Engineer: How does a binder cover greasy side chains, accommodate charges and satisfy backbone hydrogen bonds all on one surface? That is the problem at this strand-rich site on a lipoyl-binding domain-containing protein from Thermodesulfobacteriota.

The target sequence is: MRKYELTLNGKSFRIELLDLGAEEATFDVNGREITVTIDRVAEVFSHTEDSRTIENRASRAPSPAPPQTRSAGASGASEPGRVTAPIPGSILSVYVKVGDTVAAGEPLLKMEAMKMENEINARIGGTVTAVNVQEGDSVSQGQELVLVSP

The starting minibinder is: GEVFEVLGATVRLDVRRDGDDVIATADIRLPSGTRATSREEVPASAYDRRPRFVLRLYAFDPVRDRFYMFDFERRGDRYVPRRAYEARINN

The two are predicted to dock like this:
Amino acid sequence: MRKYELTLNGKSFRIELLDLGAEEATFDVNGREITVTIDRVAEVFSHTEDSRTIENRASRAPSPAPPQTRSAGASGASEPGRVTAPIPGSILSVYVKVGDTVAAGEPLLKMEAMKMENEINARIGGTVTAVNVQEGDSVSQGQELVLVSP
Amino acid sequence: GEVFEVLGATVRLDVRRDGDDVIATADIRLPSGTRATSREEVPASAYDRRPRFVLRLYAFDPVRDRFYMFDFERRGDRYVPRRAYEARINN
Repeated sequence: MRKYELTLNGKSFRIELLDLGAEEATFDVNGREITVTIDRVAEVFSHTEDSRTIENRASRAPSPAPPQTRSAGASGASEPGRVTAPIPGSILSVYVKVGDTVAAGEPLLKMEAMKMENEINARIGGTVTAVNVQEGDSVSQGQELVLVSP
Repeated sequence: GEVFEVLGATVRLDVRRDGDDVIATADIRLPSGTRATSREEVPASAYDRRPRFVLRLYAFDPVRDRFYMFDFERRGDRYVPRRAYEARINN
């Protein structure tokens, strides 16, 4: 289990991220739910060829967020926590197990497709609730590989 | 440990193994000059399986009333900053 702590003025706080949206996030801090309004987001990347200014901005108006569903059922194919194979291929490595906490954008597995190795990344952060493949499996387009619940 | 500047904060990140765990700690100087410490404890087996493990570190600046979240992505034995958030607490 991953454990997160923040210490301020000698006092420690246990923190768990519950939800992360475009303009708000929700945390459990020492058993109490706290909501924050996101003022700035910075994305930082390494560059080898060009210098670029890291974009900083205040919270922007959200694009429509996809509805969040918590039940497994006959849901649409575009659920952000449902990670599917974009094309047919073979699983080379699986990086996660059920119960792991992952961040948005984190690689979950590697597959070979079209003679190229491709990493399949989480679209949202959360807990891995299903891993439906293992190394060596052949997968079809649209096959569910991993399920992440926020 | 390695030092980064993100969102006006200076973050010194140290990562070490402690038995069956990997411990990430950060010494953070926030934009107000406030100093904070953050710690993440990760099972070593989970860390070792994931070549681009994302560490997450938190801070609060009581002078500016701002909460921070800093993500660092593992690249071999080093880290790169990935994303950071500055936020105001509502509750």

Analyst: Every structure and binding effect here is computed, not measured in a laboratory. Replacements are always in the binder, and each mutant is compared with the parent sequence, the best design so far.

Engineer: Binder strand residues Phe67 and Ala87 rest on the target's Ile15 and Phe27, and Val36 and Ile38, respectively. F67H with A87V: keep or toss?

Analyst: Toss; predicted binding worsens, and no reliable pose emerges. Histidine may be too polar, or valine too bulky, but their effects can't be separated.

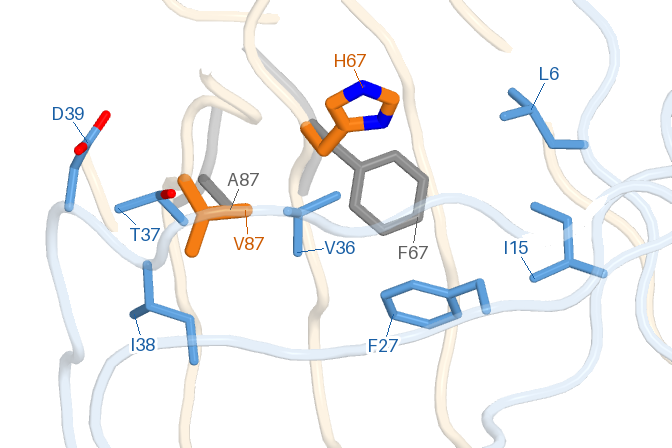
F67H and A87V overlaid on the parent's pose near Ile15, Phe27, Val36 and Ile38, with old side chains gray, new ones orange and target residues blue. Throughout, dashed lines are the polar contacts of just the one model drawn; a bond that most other predictions lack is treated as absent in the text.

Engineer: Loop residue Leu7 lies against the target's Arg40 and Ala42. If I introduce L7K, does predicted binding go down?

Analyst: Yes, it drops, and the pose is uncertain. A positive charge beside Arg40 is plausibly unwelcome.

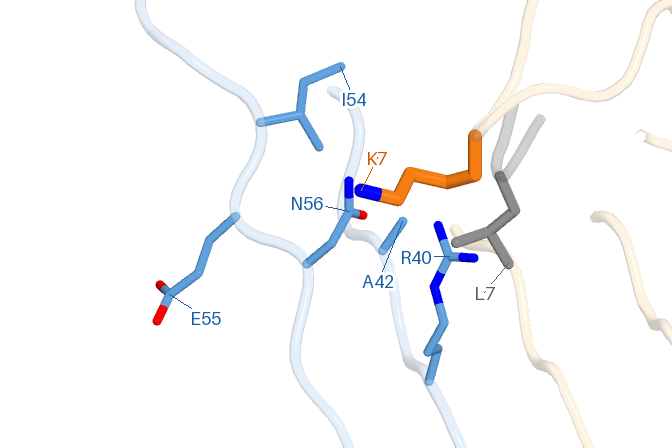
L7K overlaid on the parent's pose, near target Arg40 and Ala42.

Engineer: Strand residue Arg56 only grazes the target's Arg2, Tyr4 and Leu17. Assume R56N is introduced. Is binding predicted to drop?

Analyst: Yes, it's predicted to drop, with no dependable pose. Such faint contacts don't explain it, though asparagine generally suits strands poorly.

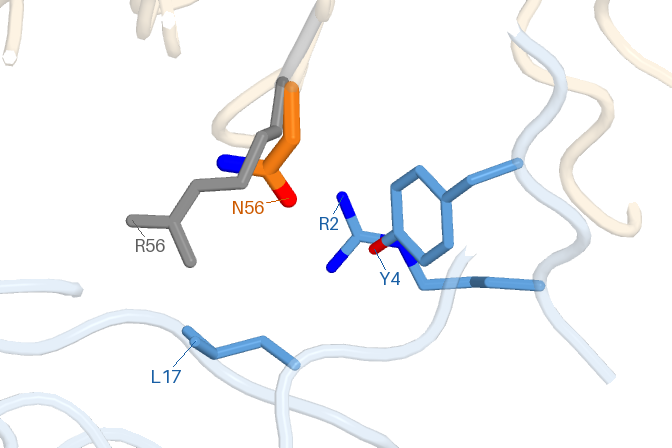
R56N overlaid on the parent's pose, near target Arg2, Tyr4 and Leu17.

Engineer: Strand residue Met69 covers the target's Leu20 and Phe27. Should I expect M69Y to leave binding intact, or change it?

Analyst: Expect a change for the worse. The mutant can't be placed confidently; perhaps a rigid ring fits less well than flexible methionine.

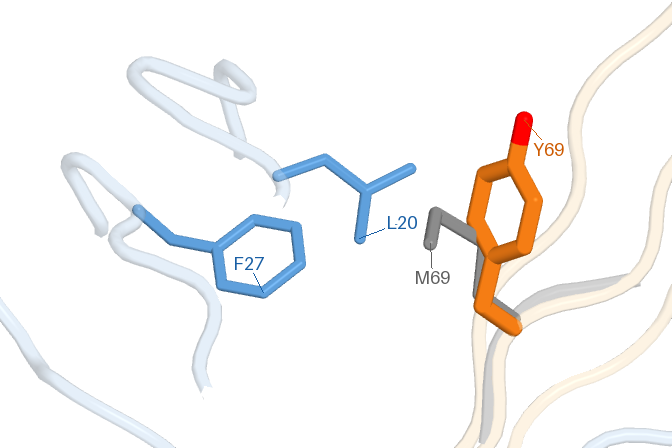
M69Y overlaid on the parent's pose, near target Leu20 and Phe27.

Engineer: Ala84 pairs its strand backbone with the target's Ala42. Is A84D a predicted improvement over the parent sequence?

Analyst: No, it's a step backward, without a trustworthy pose. Aspartate's charge and poor strand preference may unsettle the pairing.

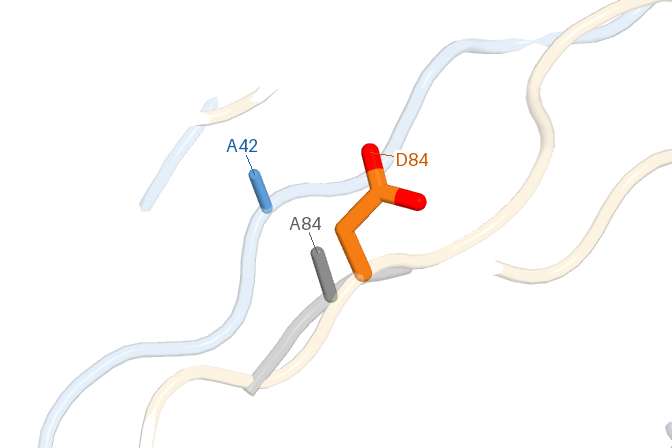
A84D beside target Ala42.

Engineer: Along that strand, Glu86 bonds to the backbone of target Asp39 and Arg40, and forms a salt bridge with Arg40. Characterise the effect of E86Y.

Analyst: Unfavourable: modelled binding suffers, and the pose is unresolved. Tyrosine can't supply that salt bridge, which is the likely cost.

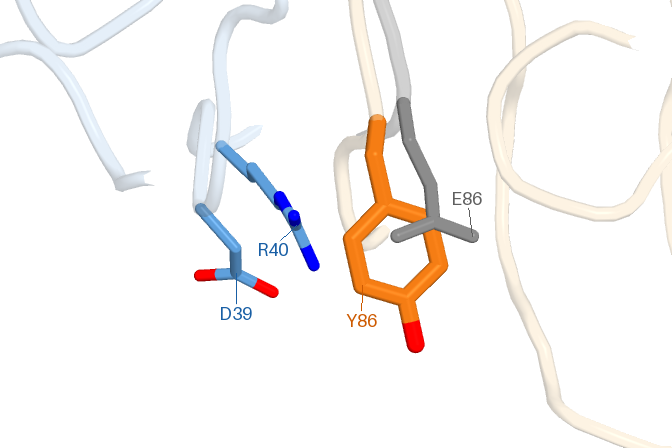
E86Y beside target Asp39 and Arg40.

Engineer: The binder's last residue, Asn91, hydrogen-bonds to the backbone of target Glu33. N91D: keep or toss?

Analyst: Either; predicted binding is about the same, so the parent sequence stays. Asp91 makes no lasting contact, while binder Asn90 gains a bond to the backbone of target Thr37, possibly compensating.

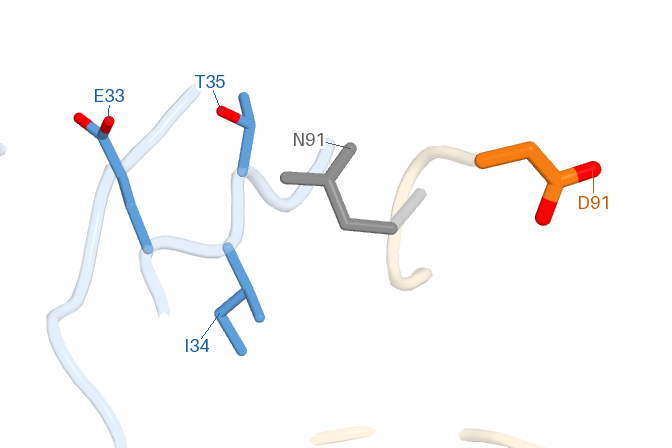
N91D near target Glu33, Ile34 and Thr35.

Engineer: Strand residue Ala36 just brushes the target's Thr7. If I introduce A36V, does predicted binding go down?

Analyst: No, it goes up sharply, and this mutant becomes the parent sequence. Val36 packs against target Leu6, although binder Ser38 and Phe60 lose their contacts with target Glu5 and Leu8. Valine probably both adds hydrophobic contact and steadies the strand.

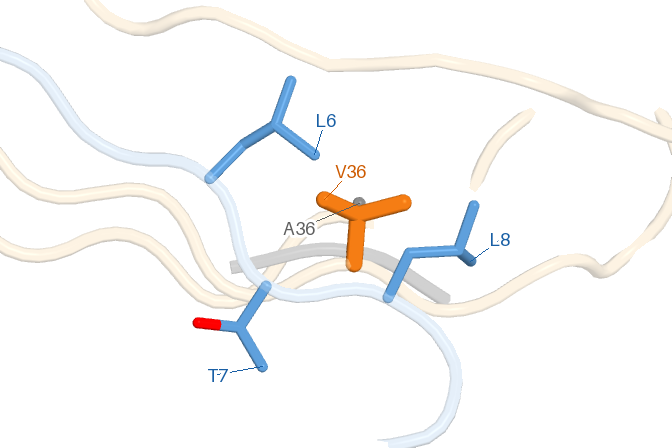
A36V near target Leu6, Thr7 and Leu8.

Engineer: Helix residue Arg49 forms a salt bridge with target Asp100 and lies against the like-charged Lys97. Loop residue Phe53 leans on target Arg2. Assume R49N and F53H are introduced. Is binding predicted to drop?

Analyst: Yes, steeply. Asn49 holds no steady contact, His53 hydrogen-bonds to Arg2 instead of packing, and binder Pro43 leaves target Met1. Either replacement could be responsible.

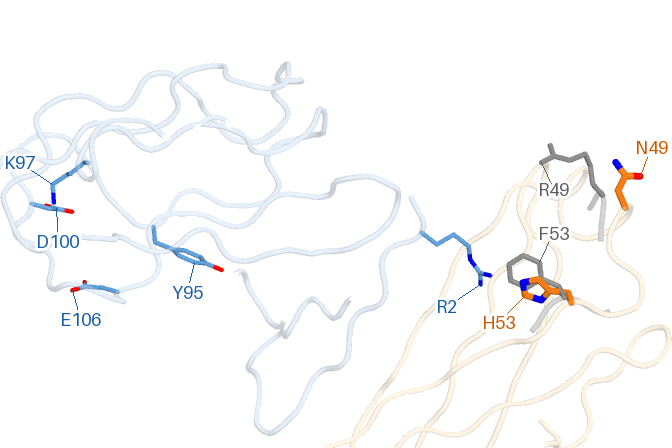
R49N and F53H near target Arg2, Lys97 and Asp100.

Engineer: Should I expect R49K alone to leave binding intact, given Arg49's bridge to target Asp100?

Analyst: Expect it roughly intact; the parent sequence stays. Lys49 also lacks steady contacts, so the bridge seems dispensable. That casts suspicion on F53H in the previous mutant, without proof, since lysine keeps a charge that asparagine loses.

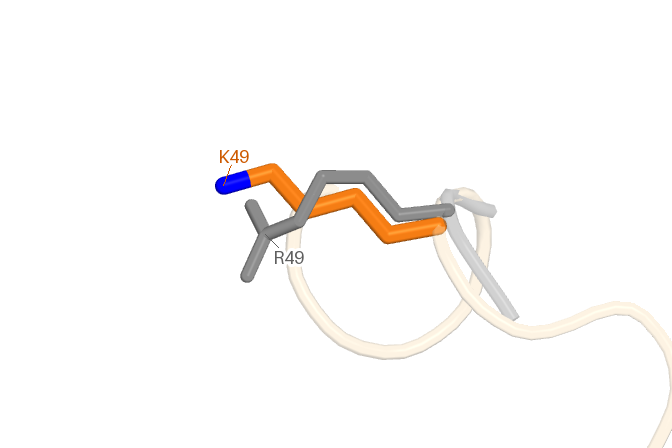
R49K, with the old binder overlaid on the new pose and no target residue near enough to draw.

Engineer: Glu41 pairs its strand backbone with the target's Lys3. Is E41K a predicted improvement?

Analyst: No, it's a large step backward. The pairing survives, and binder Arg39 even gains a salt bridge with target Glu5. Repulsion between the new lysine and Lys3 is the likely trouble.

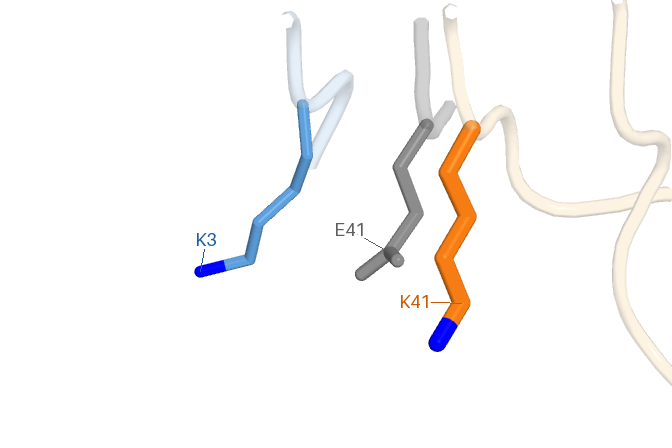
E41K beside target Lys3.

Engineer: Arg39, on the same strand, pairs with the backbone of target Glu5. Characterise the effect of R39H.

Analyst: Unfavourable: computed binding suffers. His39 keeps the pairing and packs against Glu5, but a mostly neutral ring probably complements that acid less well than arginine.

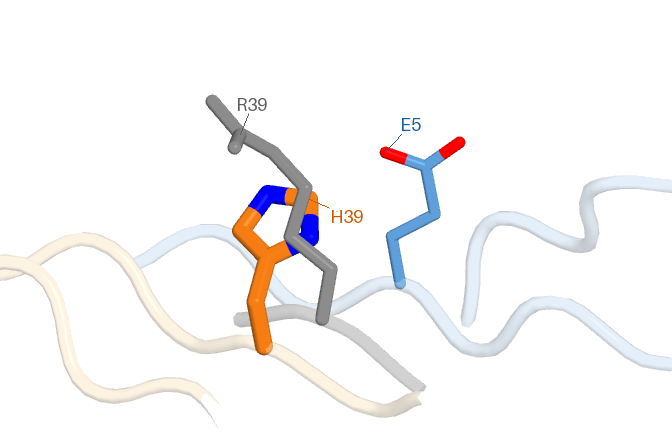
R39H beside target Glu5.

Engineer: Back to Ala84 and its backbone bond with target Ala42. A84I: keep or toss?

Analyst: Either; predicted binding hardly moves, and alanine stays. Ile84 preserves the bond, so bulk seems tolerated here, and aspartate's problem was more likely charge or strand preference.

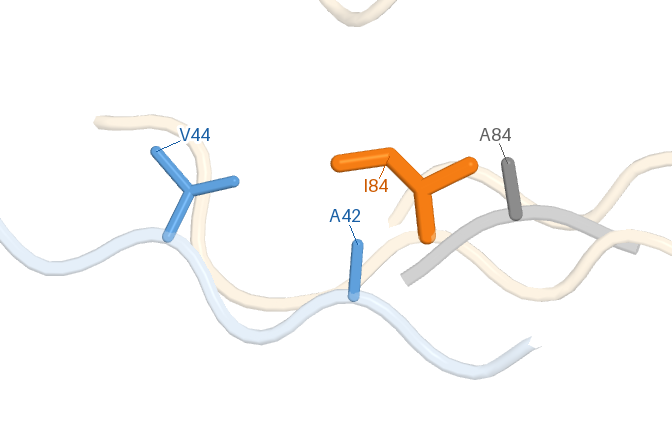
A84I near target Ala42 and Val44.

Engineer: Strand residue Tyr58 nestles against the target's Tyr4, Ile15 and Phe27. If I introduce Y58F, does predicted binding go down?

Analyst: No, it holds steady, and tyrosine stays. Phe58 touches the same residues, suggesting that the ring does the work and the hydroxyl adds little.

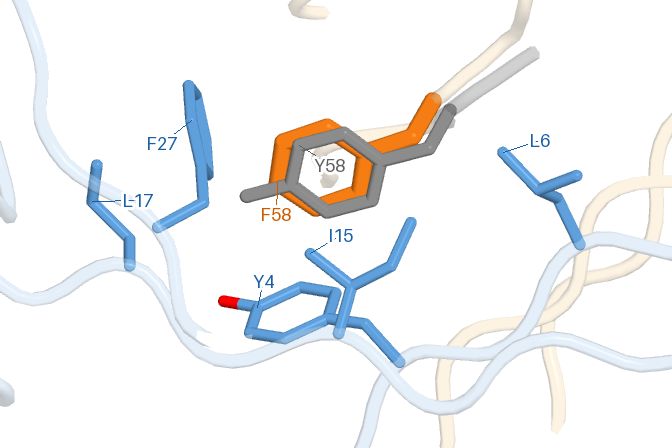
Y58F among target Tyr4, Ile15 and Phe27.

Engineer: Binder Val36 currently packs against target Leu6. Assume V36G is introduced. Is binding predicted to drop?

Analyst: Yes, a long way. Gly36 merely skims target Thr7, and binder Ser38 regains its bond to target Glu5 without rescuing the mutant. Valine outperforming both alanine and glycine fits a need for hydrophobic bulk and strand stability.

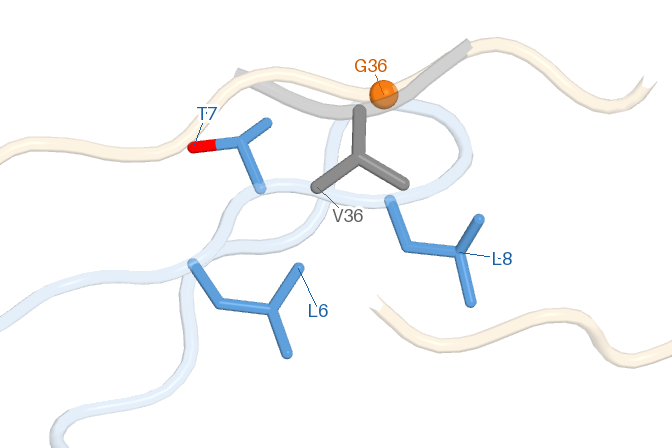
V36G near target Leu6, Thr7 and Leu8.

Engineer: Its neighbour Arg35 makes only glancing contact with target Leu8. Should I expect R35V to leave binding intact, or change it?

Analyst: Expect a change for the better; this becomes the parent sequence. Val35 itself still hardly reaches Leu8, but binder Val36 switches from target Leu6 to Leu8. The benefit may be indirect, through the shape or stability of the strand.

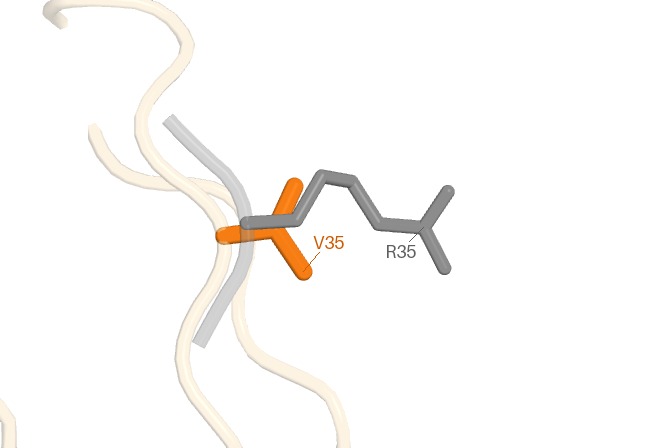
R35V, with no target residue near enough to draw.

Engineer: On separate strands, Asp65 has no stable target contact, while Tyr85 covers the target's Leu20, Ile38 and Val41. Is D65H with Y85R a predicted improvement?

Analyst: Yes, an improvement, and both are carried forward. His65 remains out of steady contact. Arg85 loses Val41 but keeps Leu20 and Ile38, presumably through its hydrocarbon stem. Elsewhere, binder Arg82 gains packing and a hydrogen bond with target Tyr95, and binder Arg49 bonds to the backbone of target Gly99. Those shifts may help, but neither replacement can be credited alone.

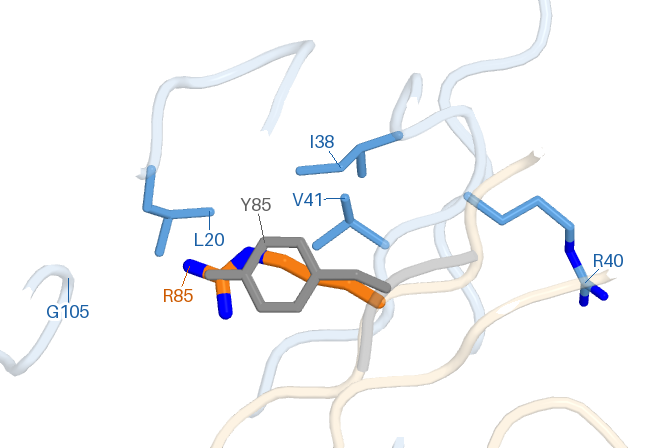
Y85R near target Leu20, Ile38 and Val41.

Engineer: Which design comes out best overall?

Analyst: That last mutant, which carries R35V, A36V, D65H and Y85R and is predicted to bind far better than the start, in a confident pose.

Its sequence is: GEVFEVLGATVRLDVRRDGDDVIATADIRLPSGTVVTSREEVPASAYDRRPRFVLRLYAFDPVRHRFYMFDFERRGDRYVPRRAREARINN

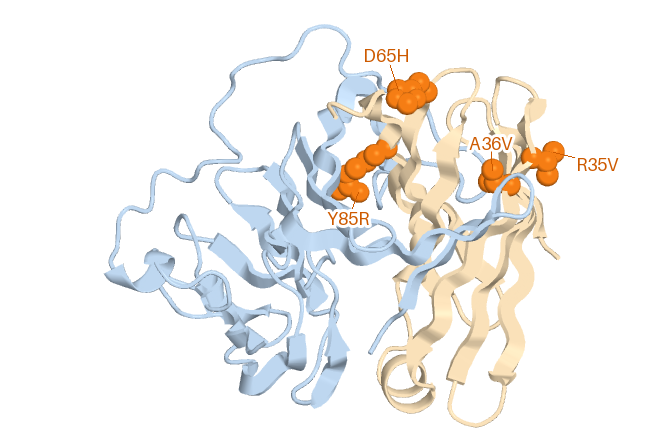
The final complex, with the target pale blue, the binder pale orange and side chains that differ from the start as orange spheres.

Engineer: So what does this target want from a binder?

Analyst: The predictions favour two paired strands: binder positions 37 to 41 along target Lys3 to Thr7, and positions 82 to 90 along target Val44 to Thr35. Valine is favoured at binder position 36, beside target Leu6 and Leu8, and also at 35. The target's patch around Ile15 and Phe27 is covered by an aromatic ring at 58, either tyrosine or phenylalanine, along with Phe67 and flexible Met69.

They also favour complementary charges: binder Glu41 by target Lys3, Arg39 by Glu5, and Glu86 by Arg40. There is some latitude at binder positions 49, 84 and 91. Avoid lysine facing the target's positive residues, as at 7 and 41, tyrosine at 69 or 86, and poor strand formers such as glycine at 36, asparagine at 56 or aspartate at 84.